Student: The target is the bacterial ribonuclease VapC.

Target sequence: MALLVDTCGWIEWLTDDTLAESFRPYLENIDRLVVPTAIQFELYKWVCRERDSEQALRVIALTEQGRVIPLSTALALYAAELAIEHKLSFADAIIYATARQADVQLVTSDDHFEGLPWVIYFPKKPRGEGPLAD

Starting minibinder: QIKFSDLRFRLFSVSSKRNKKSSKAKIARAIKTLNEALASGDDEQAKRYARIVYYLAKANGFKIEDFLKTQNVSDKAYEILERVIKEKEEEDQ

A model of the two together, with the target as the first chain:
Amino acid sequence: MALLVDTCGWIEWLTDDTLAESFRPYLENIDRLVVPTAIQFELYKWVCRERDSEQALRVIALTEQGRVIPLSTALALYAAELAIEHKLSFADAIIYATARQADVQLVTSDDHFEGLPWVIYFPKKPRGEGPLAD
Amino acid sequence: QIKFSDLRFRLFSVSSKRNKKSSKAKIARAIKTLNEALASGDDEQAKRYARIVYYLAKANGFKIEDFLKTQNVSDKAYEILERVIKEKEEEDQ
């Protein structure tokens, strides 16, 4: 069964953080994953900042093992409707729309998706203020 | 903080039982993008995609030198890929 692992799940797995074991089963079979180019953007930017562009390209190559879906006009319009309906940020709306259009579940620890249809949610235990809503 | 010198292209990317046709197609697409970047003189994109091709082939268990012989690789793409291969071999020593 194909799935879409959100950016936070990739990062948990790559950094071996507290939720790495929760995301591991999905990331052991990357060729079965749907990967929006929005997630490639977020991963590349994040790894470039935290390490360097060489390591970021290794992560991008890893994501290329999955089914990469670019942002089309049709997908963008659908994402905009979902953003309005569910009060999602730009990136979150594109990610969710991609999962919905591809008929796959979204696996995430981002609480903005908690309770939405077709979402497998693992709560993150942030320290201090935690993630801020958009 | 990322706490590794290389990201997890690790033992969990086991591809021995994967669909080799699908993996070859994804690498061939990356090679096509590399060829296009070189043809248009986009050197930064060519550098990015040479590394993407290398890492994709490695992640799927292909010996990249042998795989490239079966692909439509331009002379310029072959040269840049050879440099990446040598660079990574030196890092492994």

Tutor: All structures and effects on binding here are computed predictions, not measurements.

Student: Does Arg51Lys in the binder confer improved recognition of the target?

Tutor: No; predicted recognition is unaffected, so the starting design stays as the reference. In the binder's third helix, Arg51 forms a salt bridge with target Glu54 and rests against target Leu57. Lysine, also long and positive, does both.

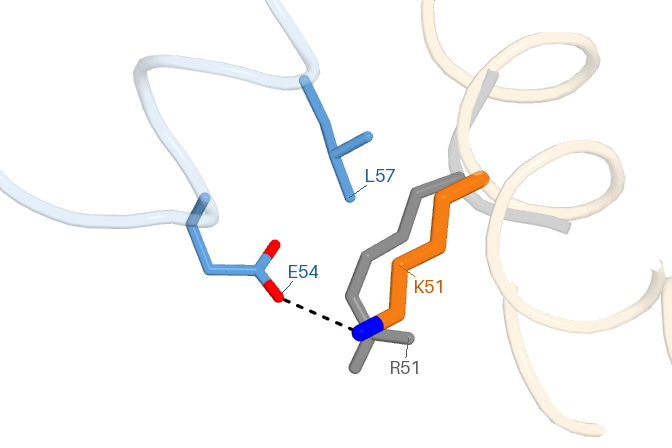
Arg51Lys, with the old side chain in gray, the new one in orange, and target Glu54 and Leu57 in blue. Here and below, any dashes link polar atoms that lie close in one sampled model; the text follows the consensus of the predictions, so the two can differ.

Student: Would Asp6Gln make the binder better?

Tutor: Probably not; it looks unchanged. Neither side chain at this first-helix position keeps contact with the target. Binder Phe12 now meets target Leu62, without evident benefit.

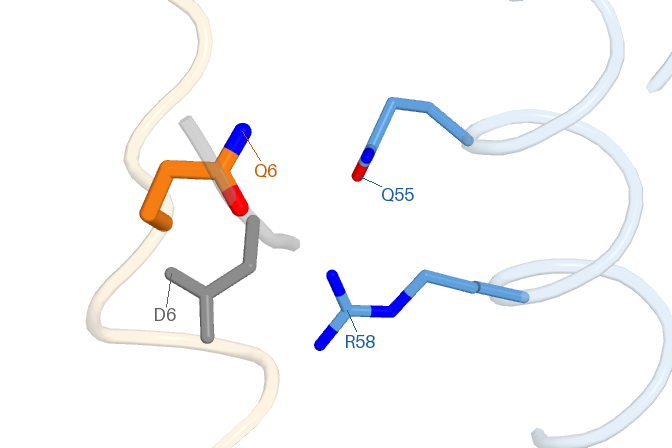
Asp6Gln, with target Gln55 and Arg58.

Student: Summarise the binding consequence of the Arg51Phe variant.

Tutor: Unaltered binding is predicted. Phenylalanine keeps the contact with target Leu57 but gives up the salt bridge to target Glu54, against which binder Tyr55 also stops packing. Binder Ile2 and Phe4 gain contacts, so the bridge may be dispensable or its loss offset.

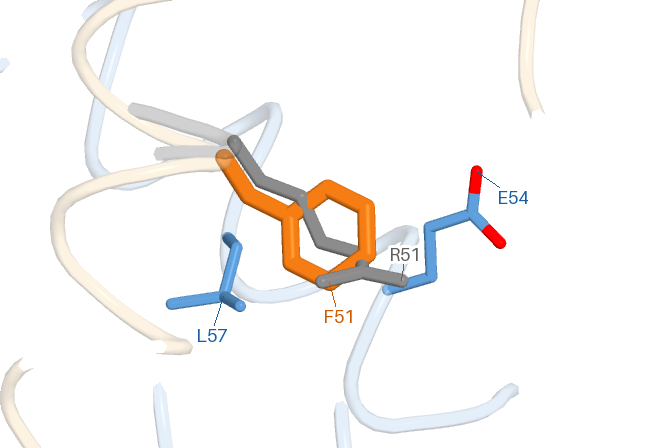
Arg51Phe, with target Glu54 and Leu57.

Student: Should Ser5Lys go into the affinity-maturation round?

Tutor: It's optional; modelled binding seems unaffected, and it isn't carried forward. Ser5, in the binder's opening loop, has no stable partner, whereas lysine forms a salt bridge with target Asp16. Such pairs often yield little when water competes for both charges.

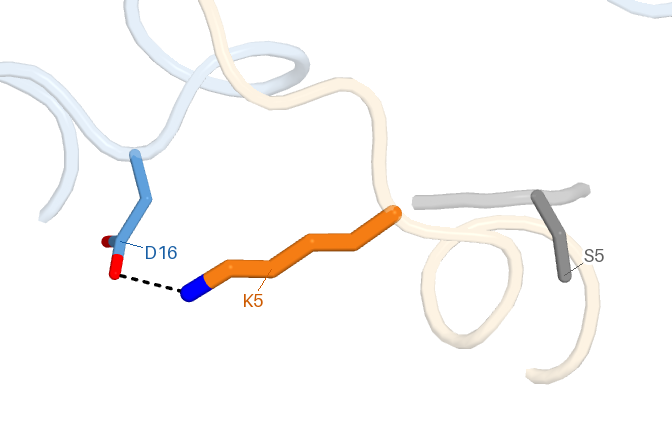
Ser5Lys near target Asp16, with the old binder laid onto the new pose.

Student: Is binding to the target preserved in the Asp6Tyr variant?

Tutor: Yes, it's predicted to be essentially preserved. Unlike the aspartate, tyrosine lies against target Asp16. The binder shifts, bringing its Phe4 to target Arg51, its Leu7 to target Leu14, and its Arg10 into a hydrogen bond with the backbone of target Trp13. More contacts need not mean a better design.

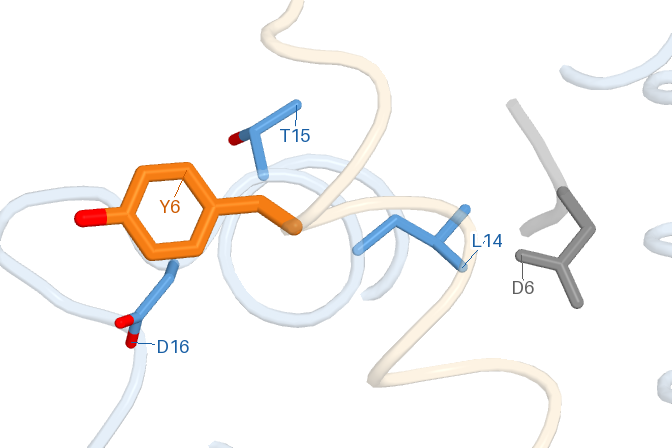
Asp6Tyr near target Leu14, Thr15 and Asp16, with the old binder laid onto the new pose.

Student: Does Arg51Tyr confer improved recognition of the target?

Tutor: Yes, predicted recognition improves, and this variant becomes the reference. The salt bridge goes, and the ring lies against both Glu54 and Leu57 of the target. The pose shifts too: binder Phe4 reaches target Arg51, while binder Glu87 and Glu91 come near the similarly negative Glu54. Since phenylalanine brings no gain, the hydroxyl may matter, perhaps by suiting a spot where a charged residue adjoins a greasy one.

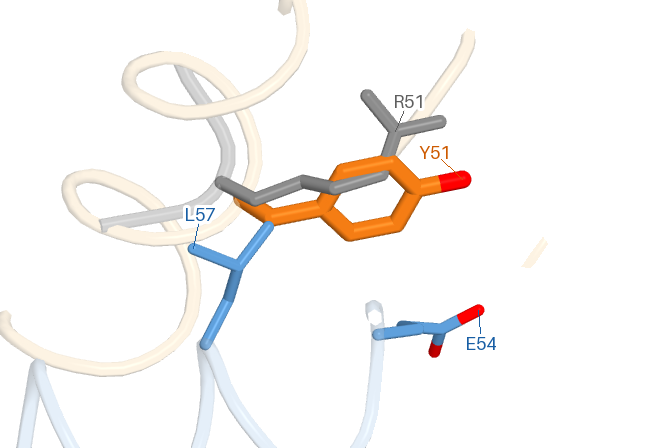
Arg51Tyr, with target Glu54 and Leu57.

Student: Would Lys88Ala make the binder better?

Tutor: Probably not; it looks worse than the new reference. Lys88 reaches from the binder's fifth helix to form a salt bridge with target Glu54, which alanine hardly reaches. With binder Glu87 and Glu91 nearby, that positive charge plausibly helps balance an acidic cluster.

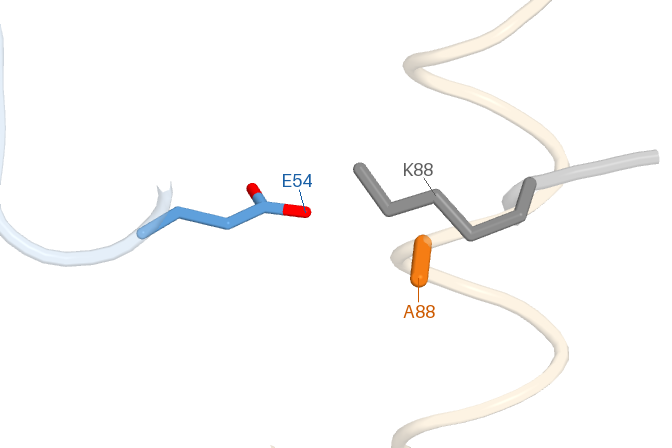
Lys88Ala, with target Glu54.

Student: Summarise the binding consequence of the Glu87His variant.

Tutor: Binding is expected to be unaltered. Histidine removes a negative charge in the fifth helix close to target Glu54 and only grazes that residue. Relieving repulsion sounds useful, but this pair may cost little to begin with.

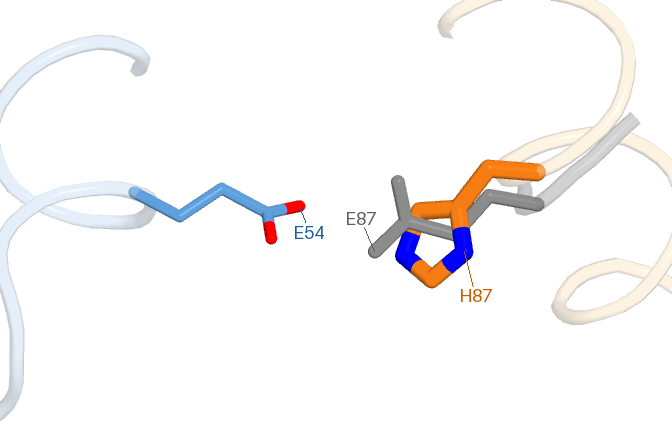
Glu87His, with target Glu54.

Student: Should Phe12Tyr go into the affinity-maturation round?

Tutor: It's optional; predicted binding seems unaffected, so the reference stays. In this comparison neither ring in the first helix holds a lasting contact with the target, and the added hydroxyl finds no partner there.

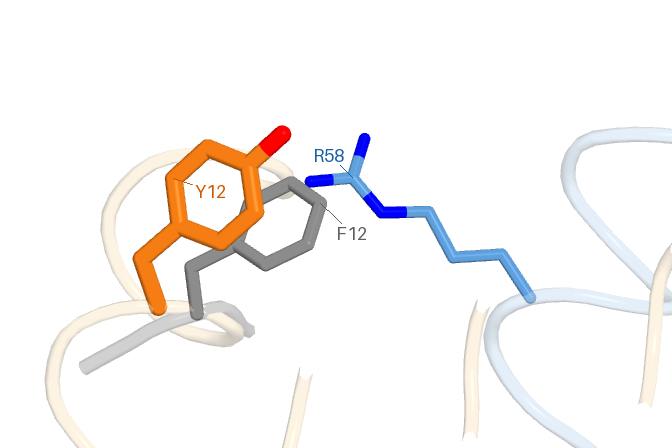
Phe12Tyr, with target Arg58.

Student: Is binding preserved in the Leu7Ile variant?

Tutor: Yes, essentially preserved in the prediction. Neither isomer engages the target consistently from this first-helix position. The pose moves and binder Ile2 picks up target Trp46 and Glu50, with no net advantage.

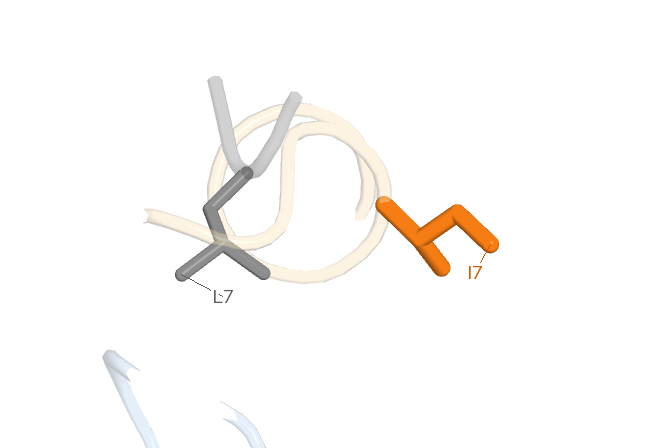
Leu7Ile, with the old binder laid onto the new pose and no target residue near enough to draw.

Student: Does Leu11Tyr confer improved recognition of the target?

Tutor: No; computed recognition is unaffected. Leu11, also in the first helix, just brushes target Trp13, while the longer tyrosine leans on target Arg24. Aromatic rings can pair well with arginine, but this pairing seems to add little.

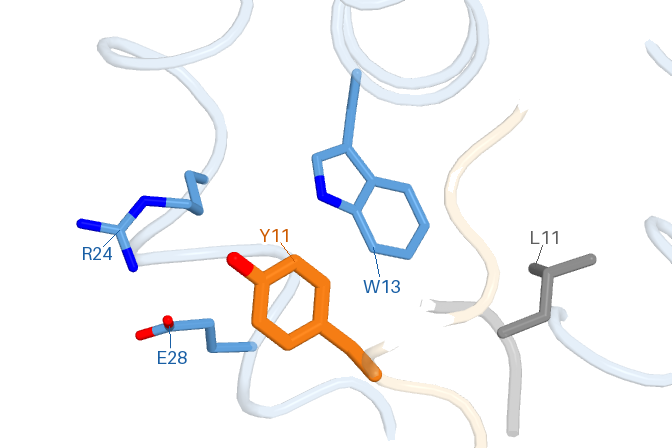
Leu11Tyr near target Trp13, Arg24 and Glu28, with the old binder laid onto the new pose.

Student: Would Arg48Ile make the binder better?

Tutor: Probably not; it looks far worse. Arg48, in the third helix, rests against target Leu57. Isoleucine might seem a natural partner for leucine, yet the variant cannot be placed reliably on the target, so there are no new contacts to explain the drop. Arginine's reach or charge may be needed.

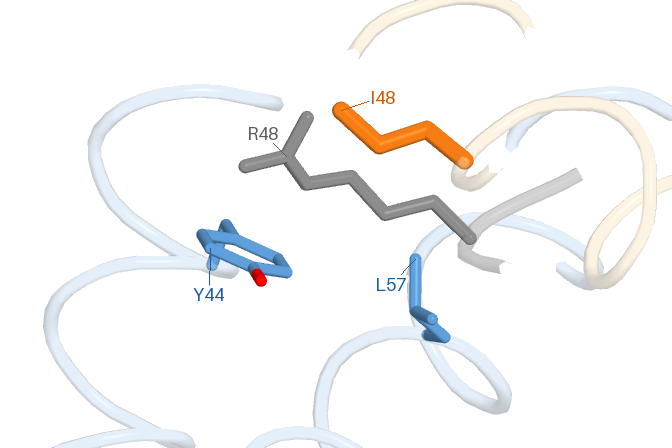
Arg48Ile, with target Tyr44 and Leu57.

Student: Summarise the binding consequence of the Ser5Gln variant.

Tutor: Unaltered binding, as modelled. In the reference, this loop serine only skims target Arg51, and glutamine is just as loosely associated with target Leu14 and Asp16. As with lysine here, a longer polar side chain makes little difference.

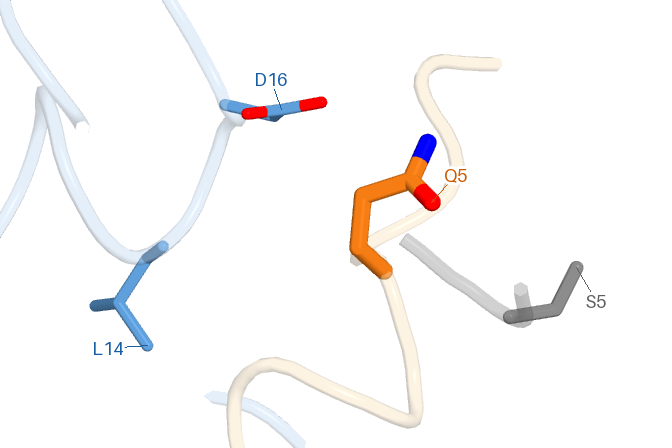
Ser5Gln near target Leu14 and Asp16, with the old binder laid onto the new pose.

Student: Should Leu56Met go into the affinity-maturation round?

Tutor: Yes; it seems to boost predicted binding, and the reference becomes Arg51Tyr+Leu56Met. Both side chains extend from the third helix onto target Ala61 and Glu64, so the contacts alone don't explain the gain. Unbranched, flexible methionine may fit more comfortably over the small alanine and the glutamate's carbon chain.

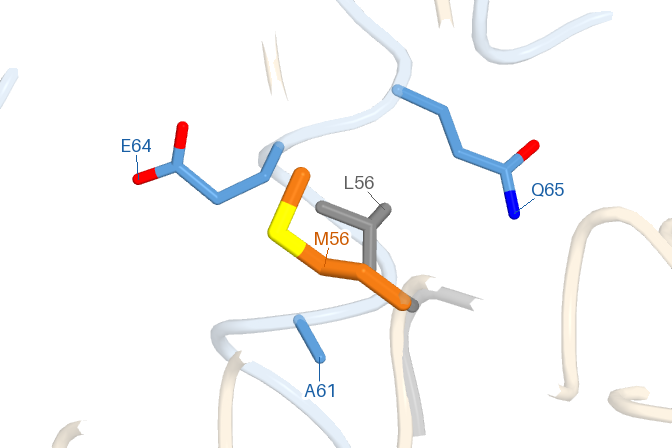
Leu56Met, with target Ala61, Glu64 and Gln65.

Student: Is binding preserved in the Tyr55Arg variant?

Tutor: No, it's predicted to be greatly reduced. Tyr55, in the third helix, hydrogen-bonds to target Glu54 and lies along target Arg58. Arginine still touches Arg58, but loses the hydrogen bond and puts two positive charges together, which probably accounts for the damage. Binder Tyr51 takes up both of the old interactions without rescuing the variant.

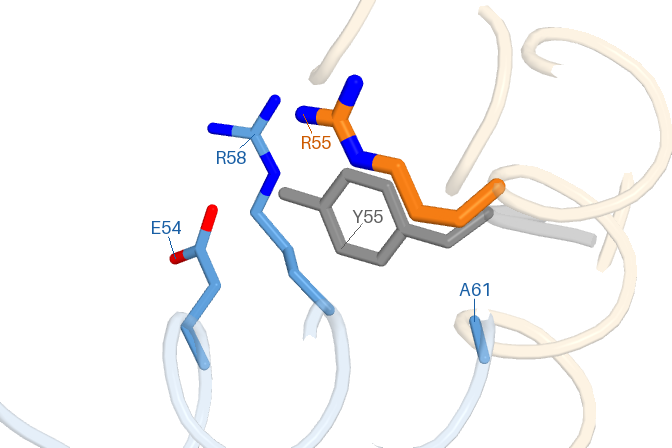
Tyr55Arg, with target Glu54, Arg58 and Ala61.

Student: Does Glu87Asn confer improved recognition of the target?

Tutor: No; recognition is predicted to be unaffected. Neutral asparagine removes the like charge near target Glu54 and makes no lasting contact of its own. Together with histidine, it suggests that this repulsion isn't limiting the design.

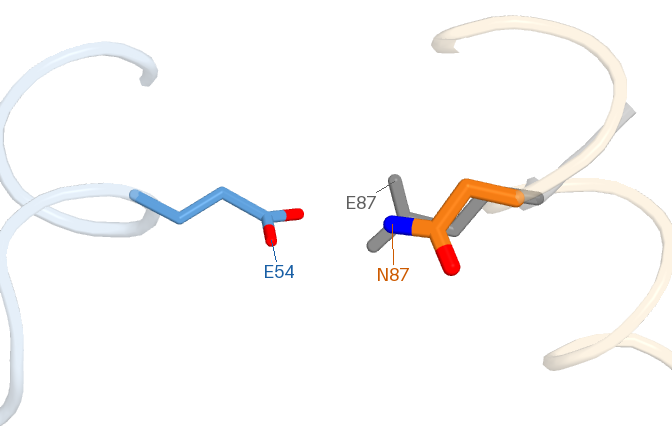
Glu87Asn, with target Glu54.

Student: Would Lys88Leu make the binder better?

Tutor: Probably not; it looks worse. The salt bridge to target Glu54 disappears, leaving only a glancing touch. Both small alanine and bulkier leucine fall short, which points to lysine's charge and reach as the useful features.

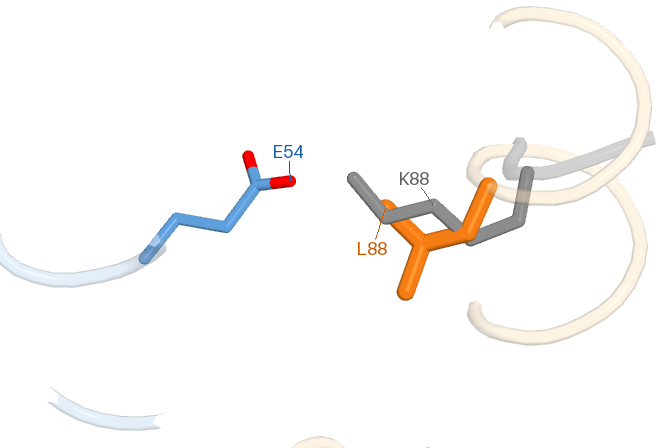
Lys88Leu, with target Glu54.

Student: Summarise the binding consequence of the Ala59Ile variant.

Tutor: Enhanced binding is predicted, and the edit joins the reference. Ala59, in the third helix, scarcely reaches target Gln65, whereas isoleucine settles against target Ala61 and Leu62. The larger hydrophobic side chain likely covers a nonpolar patch that alanine leaves unused.

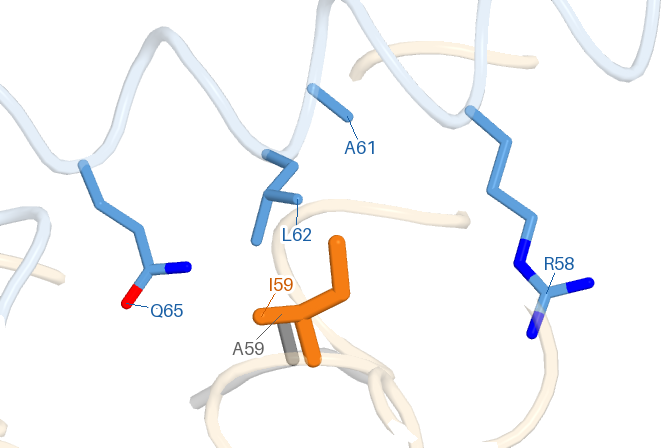
Ala59Ile, with target Arg58, Ala61, Leu62 and Gln65.

Student: Should Tyr51Lys go into the affinity-maturation round?

Tutor: No; it seems to undermine modelled binding, so tyrosine stays. Lysine still contacts target Glu54 and Leu57 and even restores a salt bridge to Glu54. This fits lysine merely matching arginine earlier: the position appears to prefer a hydroxyl-bearing ring to a positive charge.

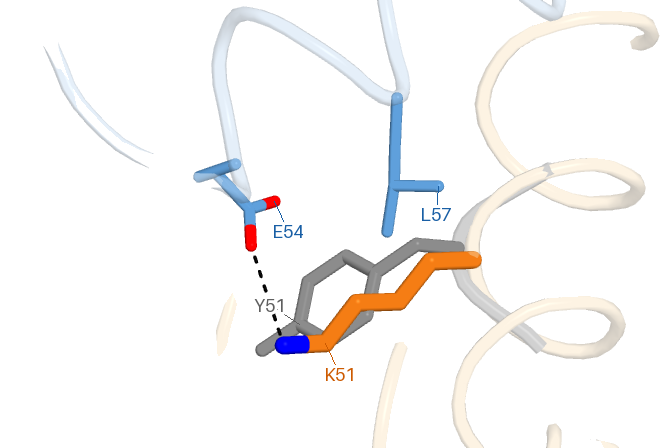
Tyr51Lys, with target Glu54 and Leu57.

Student: Which design comes out best overall?

Tutor: Arg51Tyr+Leu56Met+Ala59Ile, with every edit in the third helix. It is predicted to be far better than the start, and its interface is modelled with confidence.

Final sequence: QIKFSDLRFRLFSVSSKRNKKSSKAKIARAIKTLNEALASGDDEQAKRYAYIVYYMAKINGFKIEDFLKTQNVSDKAYEILERVIKEKEEEDQ

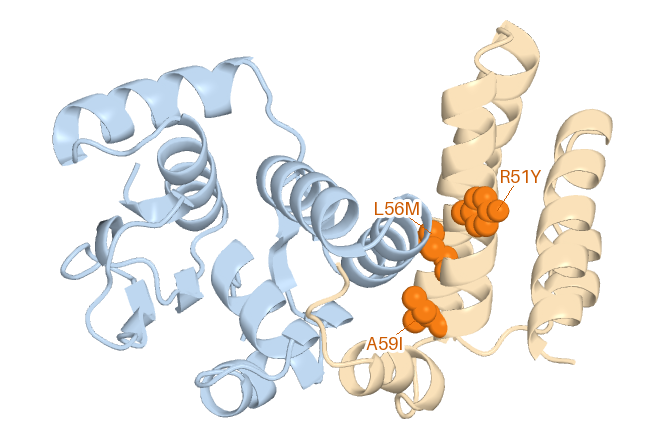
The whole final complex, with the target in pale blue, the binder in pale orange and the side chains that differ from the start as orange spheres.

Student: What does this target want from a binder?

Tutor: The predictions favor a binder helix fitted closely along the target's helical stretch from Glu54 to Glu64. On the binder, that means Arg48 and Ile52 against target Leu57, Tyr51 across target Glu54 and Leu57, and Tyr55 hydrogen-bonded to Glu54 while lying on target Arg58. Further along they favor hydrophobic side chains: flexible Met56 over target Ala61 and Glu64, and Ile59 over target Ala61 and Leu62. Binder Lys88 supplies the positive partner for Glu54.

Other binder residues complete the modelled interface. Phe4, Phe9 and Phe12 cover a surface that includes target Trp13, Leu14, Trp46 and Leu62, Arg8 pairs with target Asp16, and Lys26 hydrogen-bonds to the target backbone at Gln65 and Gly66. Of these, only Phe12 is varied, so their importance is inferred from contacts.

The predictions argue against isoleucine at binder position 48, arginine at 55 beside target Arg58, nonpolar replacements for Lys88, and trading Tyr51 for a salt bridge. The edits tried at binder positions 5, 6, 7, 11, 12 and 87 change little. What they favor most is better packing along the third helix, with the polar contacts of Tyr55 and Lys88 kept intact.